The target is a MoaD/ThiS family protein from a Chloroflexota bacterium.

Target sequence: MKLNVEFLGLSRRLAQTKEVLLELDDRATFRDVLRELATRFPALVGPVITPKTFDLVPAHMINVDGRRVVSDLDTQPQDGQRLIIMFVEAGG

Starting minibinder sequence: SERLRREIREQGNFLAILARRLRVLARKIRFSGGGARATAERDFPEYLEVSERIRRLRQELIRKLAQ

The two are predicted to dock like this:
């Protein structure tokens, strides 16, 4: 599947690009997306993506198509989706 | 259609998230006095990025409402 990943704020500065096109296995999960991003953009590991477990650091989110926030990283995106990674304040 | 109304509602929720982030950034920039290196290198660029993302989202919503 092909996914367009968009970065806003800290993630954009660390990735040094506003977006990237990923091509992943059709069974890939959102965690697999984060694992691939960690490989391509090592600077994201720590500030945005947790090492070893490939979770989002607290207060970061993935929004799908500007329509929903991902709550379970072990679910699958769909081909052609736009994944927006940004900081959202904790407790908010 | 019901699908279109749901999409508009969902994107409106995202618009609210972006607007809240923009207000936080505006406060940070105002209270730093605008001269701190961190403000110039981090908060102001993000303010511009979030502002542009809001503009794009509003354009998408306007097109959906015109249907």
């Amino acid at each position: 599947m092909k996914l367009n990943v968009e970065f806003l704020g800290l993630s954009r500065r660390l990735a040094q690009t506003k977006e990237v096109l990923l091509e992943l296995d059709d069974r890939a999960t959102f965690r697999d997306v984060l694992r691939e991003l960690a490989t391509r953009f090592p600077a994201l590991v720590g500030p945005v993506i947790t090492p070893k477990t490939f979770d989002l650091v607290p207060a970061h989110m993935i929004n799908v198509d500007g329509r929903r926030v991902v709550s379970d990283l072990d679910t699958q995106p769909q081909d052609g989706q736009r994944l927006i990674i940004m900081f959202v304040e904790a407790g908010g | 259609s019901e699908r279109l109304r749901r999409e508009i509602r969902e994107q409106g929720n995202f618009l609210a998230i972006l607007a809240r982030r923009l207000r936080v950034l505006a406060r940070k920039i105002r209270f730093s006095g605008g001269g701190a290196r961190a403000t110039a290198e981090r908060d102001f660029p993000e303010y511009l990025e979030v502002s542009e993302r809001i503009r794009r989202l509003r354009q998408e919503l306007i097109r959906k409402l015109a249907q």

All structures and binding effects here are computed rather than measured, and they may be mistaken.

The first candidate is E7R+F14T, both on the binder's first helix. Glu7 forms a salt bridge with target Arg67, and Phe14 lies against target Met61, Asn63, Gly66, Ile84 and Met86. The modelled interface deteriorates sharply, and the starting design remains the template for further edits. No reliable binding mode emerges. Arginine probably repels Arg67, and threonine may be too small for that largely nonpolar patch, but the effects cannot be separated.

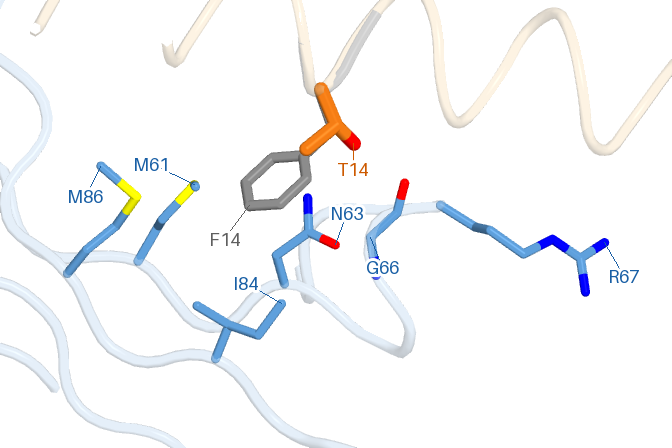
F14T laid onto the earlier pose, with the old side chain gray, the new one orange, and target residues including Met61, Ile84 and Met86 blue. Here and below, any dashes link polar atoms that lie close in one sampled model; the text follows the consensus of the predictions, so the two can differ.

E46D+L61A edits the second helix, where Glu46 touches target Gly9 and Leu61 makes no lasting contact. This candidate scores above the template and replaces it. The binder shifts: Asp46 pairs with target Arg12, Asp43 and Thr39 reach target Arg13, and Tyr47 meets target Leu8. Among the losses is the salt bridge from binder Glu10 to target Arg67. The new seating plausibly suits the target's adjacent arginines, though Ala61, still without a steady contact, could contribute indirectly.

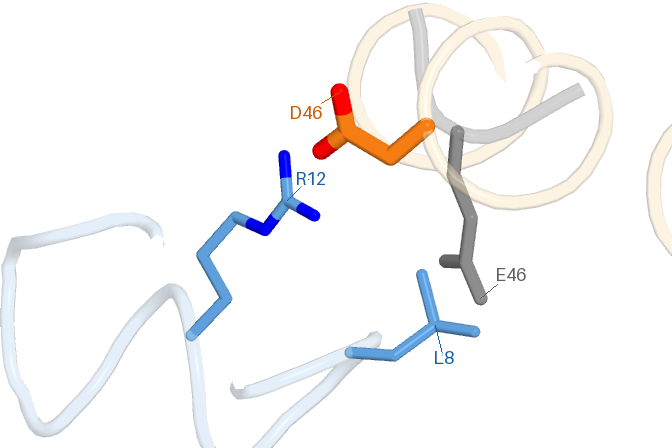
E46D beside target Leu8 and Arg12, with the old binder laid onto the new pose.

Next comes E7F+Q11Y. Glu7 pairs with target Arg67, while Gln11 makes a backbone-to-backbone hydrogen bond with target Gly66. The result falls far below the template, and the binder cannot be placed with confidence. Losing the charge pair is a likely cause, although this candidate alone cannot tell us which aromatic ring is unwelcome.

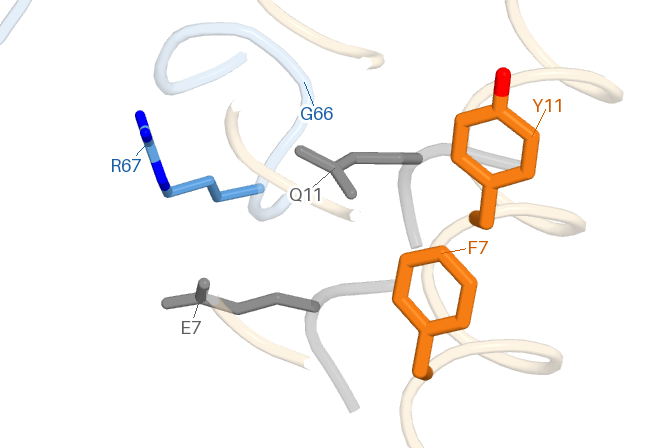
E7F+Q11Y overlaid on the earlier pose, near target Gly66 and Arg67.

F14N+D43Q replaces the ring covering target Ile84 and Met86, along with an acid paired with target Arg13. The modelled interface deteriorates badly, leaving no dependable pose. A small polar amide is presumably a poor cover for hydrophobic side chains, and glutamine cannot supply the aspartate's charge, so each helix may lose a foothold.

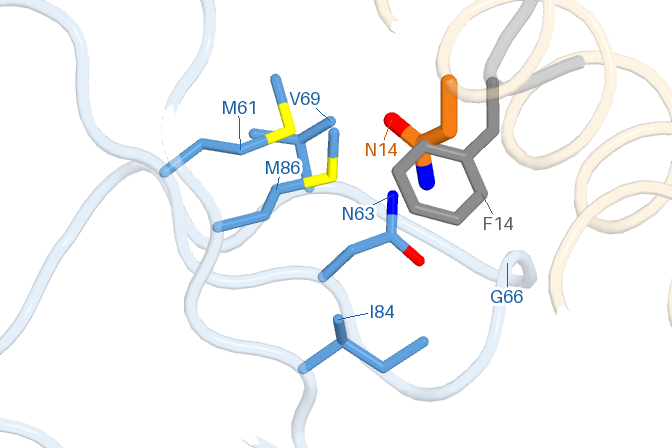
F14N on the earlier pose, among target Met61, Asn63, Gly66, Val69, Ile84 and Met86.

In E7L+R53Y, both original residues make salt bridges, Glu7 with target Arg67 and Arg53, on the second helix, with target Glu6. The candidate scores far below the template. Its placement is uncertain, so there are no new contacts to inspect. Arg53 also sits near the like-charged target Arg82, but any relief of that repulsion apparently fails to repay the lost pairings.

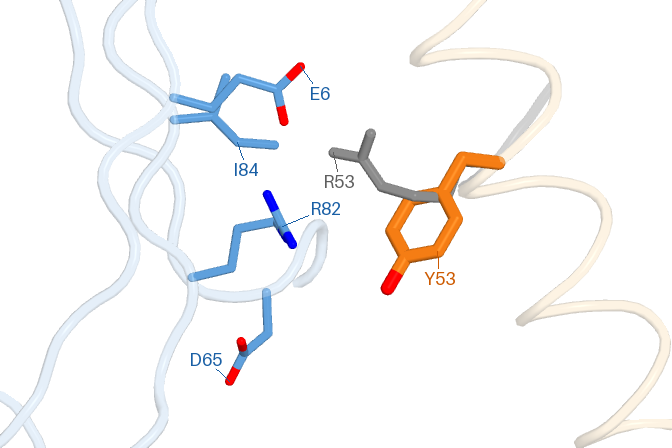
R53Y with target Glu6, Asp65, Arg82 and Ile84.

D46Q+S51Y changes the aspartate paired with target Arg12 and a second-helix serine with no regular partner. The modelled interface is essentially unchanged in quality, and the template stays. Gln46 still rests against Arg12 and hydrogen-bonds to the backbone of target Gly9, while Tyr51 finds no stable contact. Among other rearrangements, target Arg67 trades its salt bridge from binder Glu7 to Glu10. A charge at position 46 thus looks dispensable, perhaps because the hydrogen bond compensates.

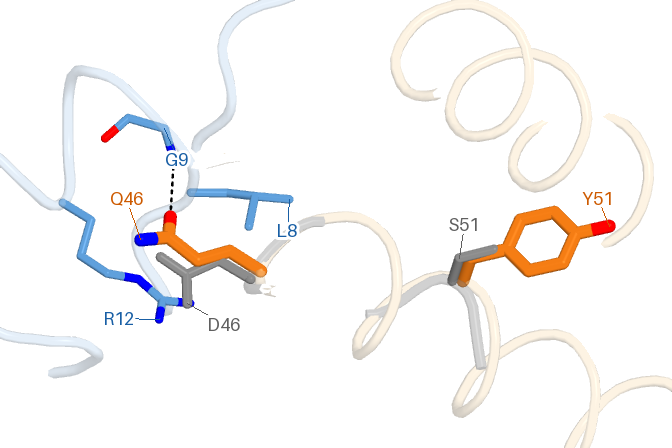
D46Q+S51Y, shown with target Leu8, Gly9 and Arg12.

With E7K+L57I, the edits fall on the partner of target Arg67 and on a second-helix leucine that only grazes target Asp65. This pair lands far below the template, with no convincing docked arrangement. The leucine swap is conservative and peripheral, so suspicion falls mainly on lysine, which would face another positive charge.

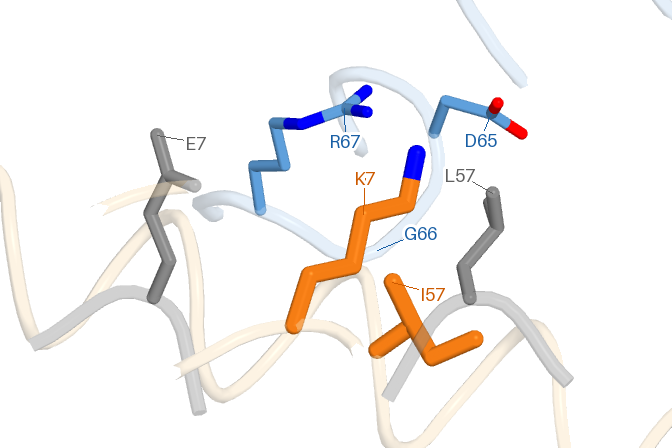
E7K+L57I superposed on the earlier pose, beside target Asp65, Gly66 and Arg67.

Q11Y+T39D alters Gln11, whose backbone bonds to target Gly66, and Thr39, which leans on target Arg13 from the second helix. The modelled interface improves, and both edits enter the template. Tyr11 lies against target Gly66 and Arg67, and Asp39 adds a salt bridge to Arg13, although binder Phe14 loses target Met61 and binder Ile17 loses target Val88. Either the added packing or the charge pair could explain the gain. Since tyrosine is accommodated here, E7F becomes the likelier culprit in E7F+Q11Y.

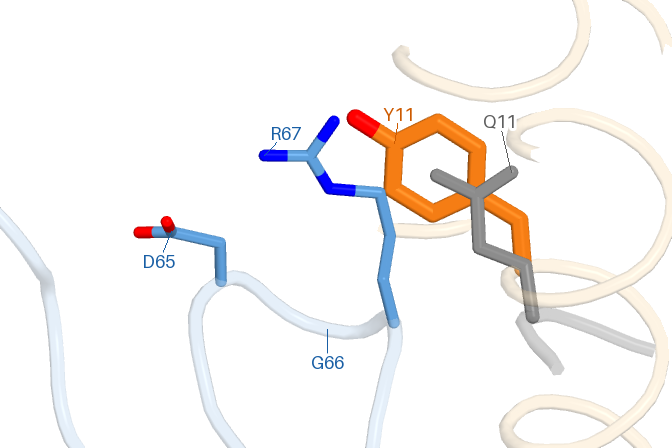
Q11Y next to target Asp65, Gly66 and Arg67.

The next candidate is E10A+R53M. Glu10 touches target Arg67, and Arg53 pairs with target Glu6 while lying near target Lys18 and Arg82. It scores far below the template and yields no trustworthy pose. Methionine keeps much of arginine's length without its charge, which again suggests that the Glu6 pairing matters, though trimming Glu10 may also cost something.

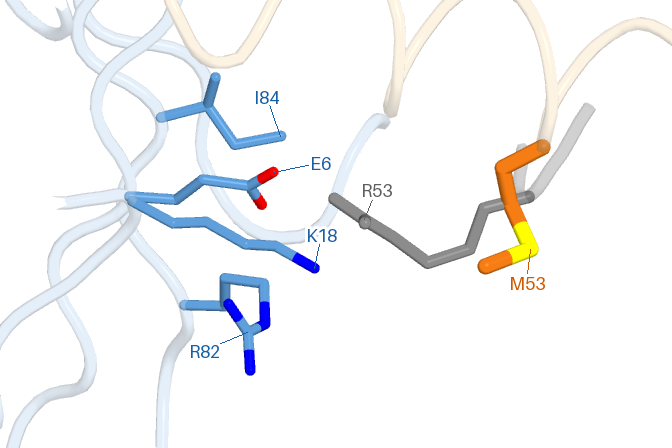
R53M laid onto the earlier pose, with target Glu6, Lys18, Arg82 and Ile84.

E10Q+Y47L takes the same neighbour of target Arg67 together with Tyr47, which covers target Leu8, Gly9 and Met86 and hydrogen-bonds to the backbone of target Phe87. A large deterioration of the modelled interface follows, and the binder's position is unresolved. Leucine has neither the ring's reach nor its hydroxyl, a plausible explanation. However, both Glu10 edits remove a negative charge near Arg67, so that remains a suspect too.

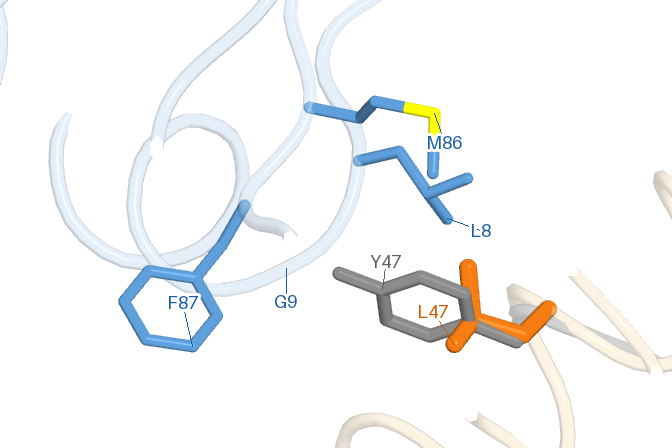
Y47L on the earlier pose, beside target Leu8, Gly9, Met86 and Phe87.

In D43G+E49D, both on the second helix, Asp43 is paired with target Arg13 and Glu49 sits near the like-charged target Glu6. The candidate drops far below the template, without a credible complex. Glycine removes a salt bridge and may loosen the helix, and aspartate is also a poorer helix former than glutamate. Any of these could contribute.

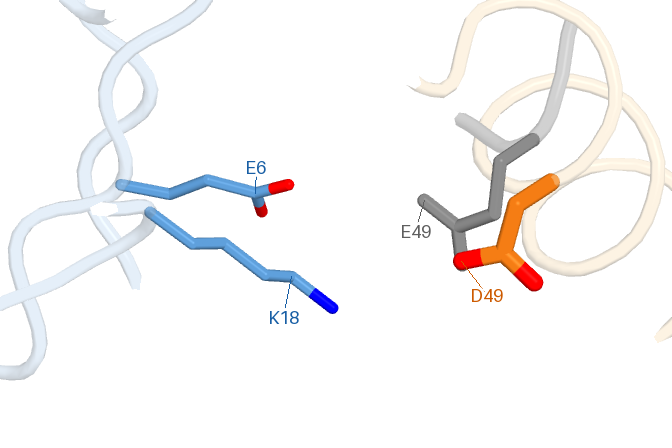
E49D overlaid on the earlier pose, near target Glu6 and Lys18.

E7K+R21Y spans the first helix. Glu7 pairs with target Arg67, while Arg21 runs along target Phe87 and Val88 and forms a salt bridge with target Glu89. Here the modelled interface deteriorates severely, and no pose can be trusted. Lysine at position 7 has already accompanied one such collapse, so we learn little about Tyr21 itself.

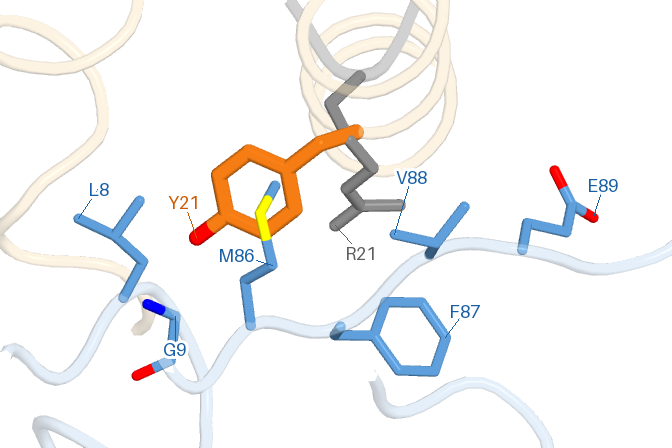
R21Y with target residues including Phe87, Val88 and Glu89.

E7D+F14Y shortens the acid facing target Arg67 and adds a hydroxyl to the ring lying on target Asn63, Gly66, Ile84 and Met86. It scores below the template. Both new residues keep their predecessors' partners, and binder Tyr11 even gains a hydrogen bond to Arg67, so the contacts do not explain the decline. One possibility is a cost for partly burying the new hydroxyl.

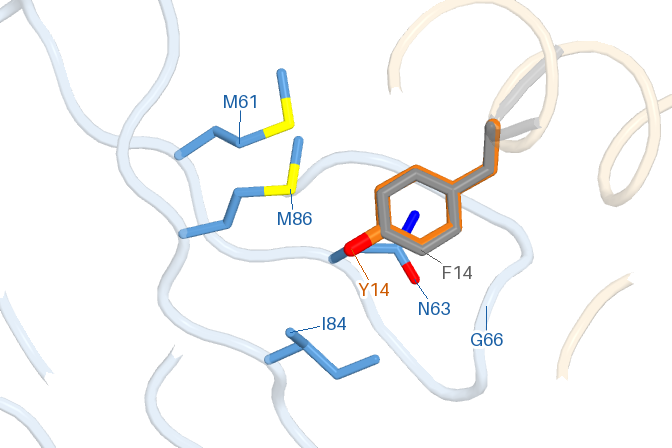
F14Y among target Met61, Asn63, Gly66, Ile84 and Met86.

I17L+V50F changes a hydrophobic residue on each helix: Ile17 touches target Met61, and Val50 touches target Leu8. The modelled interface deteriorates. Leu17 extends its contacts to target Val88, and Phe50 to target Glu6 and Ile84. Elsewhere, binder Phe14 loses Ile84, binder Leu18 loses target Met86, and target Arg67 gives up its salt bridge with Glu7 while gaining a hydrogen bond from Tyr11. The larger ring may be displacing useful packing, although its effect is not isolated.

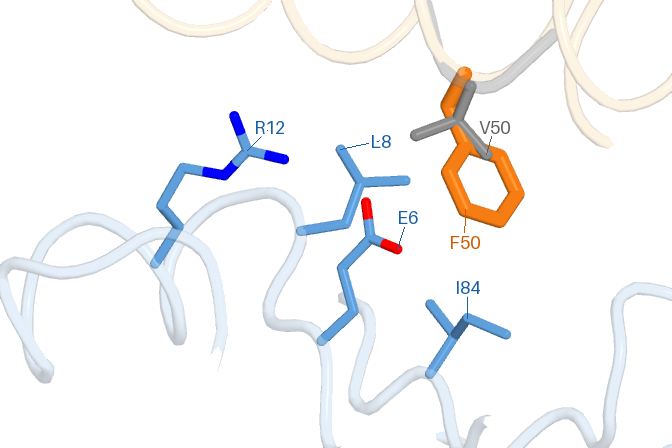
V50F beside target Glu6, Leu8, Arg12 and Ile84.

F14L+D43Y revisits the ring over target Ile84 and Met86 and the aspartate paired with target Arg13. This candidate comes in far below the template, with no well-defined binding mode. Leucine is hydrophobic but may lack the breadth to cover the patch, while tyrosine gives up the charge that complements Arg13. Either loss might suffice.

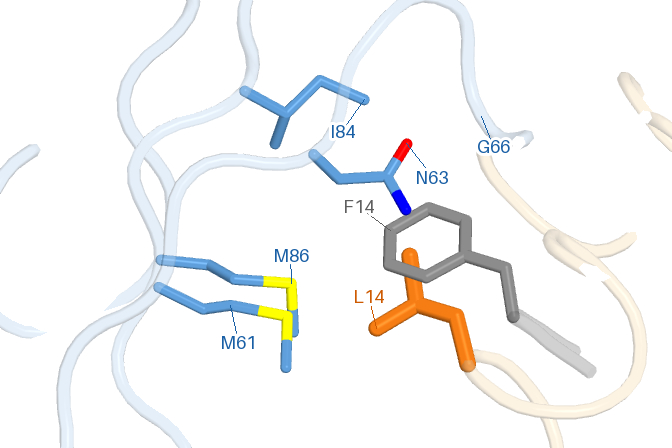
F14L superposed on the earlier pose, with target Met61, Asn63, Gly66, Ile84 and Met86.

E7D+I54M edits the partner of target Arg67 and a second-helix isoleucine that just brushes target Gly66. It scores about level with the template, which is kept. Asp7 preserves the salt bridge, and Met54 settles against Gly66 with no evident net benefit. Unless methionine masks a cost, either acid serves at position 7, which points toward F14Y as the liability in E7D+F14Y.

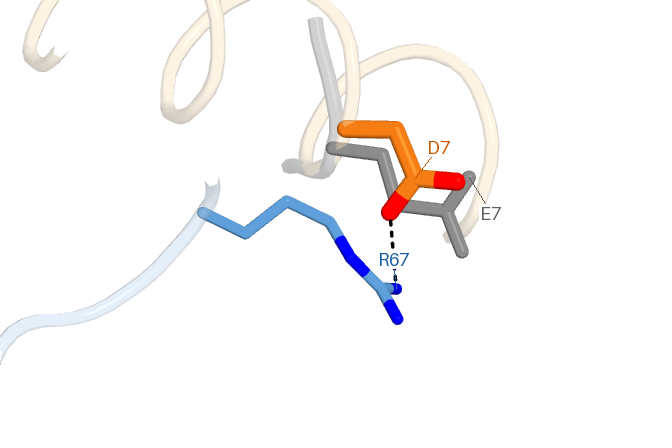
E7D facing target Arg67.

The best design overall carries E46D+L61A and Q11Y+T39D. It scores far above the starting design, and its interface is predicted with confidence.

Final sequence: SERLRREIREYGNFLAILARRLRVLARKIRFSGGGARADAERDFPDYLEVSERIRRLRQEAIRKLAQ

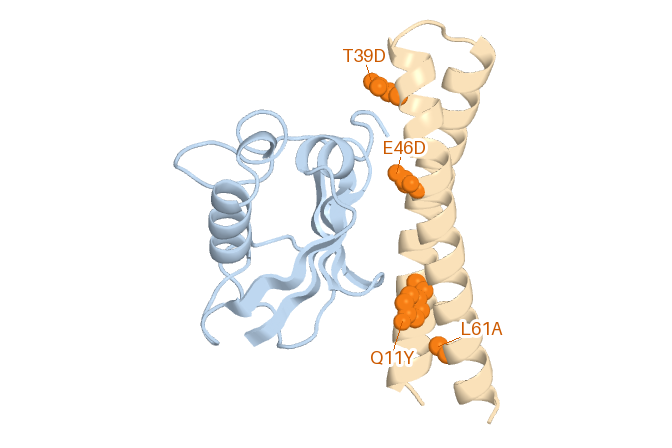
The whole final complex, with the target pale blue, the binder pale orange and side chains that differ from the start as orange spheres.

The predictions favor a binder with an aromatic centre and complementary charges around it. Binder Phe14 covers target Asn63, Gly66, Ile84 and Met86, while binder Tyr47 covers target Leu8 and Gly9 and bonds to the backbone of target Phe87. The binder's aliphatic Ile17, Leu18 and Val50 fill in around them, and its Tyr11 extends the packing over target Gly66 and Arg67.

At the rim, the favored pattern is an acid at binder position 7 for target Arg67, with Glu10 nearby, and acids at 39 and 43 for target Arg13. Position 46 appears to accept aspartate or glutamine against target Arg12. Binder arginines at 21 and 53 answer target Glu89 and Glu6, respectively.

Because the edits come in pairs, these individual preferences are inferences. With that caution, the predictions argue against removing the acid at 7, 10 or 43, neutralizing Arg53, or shrinking the rings at 14 and 47. They also lean against a hydroxyl on Phe14 and a bulky ring at 50, where new contacts can come at the expense of existing ones.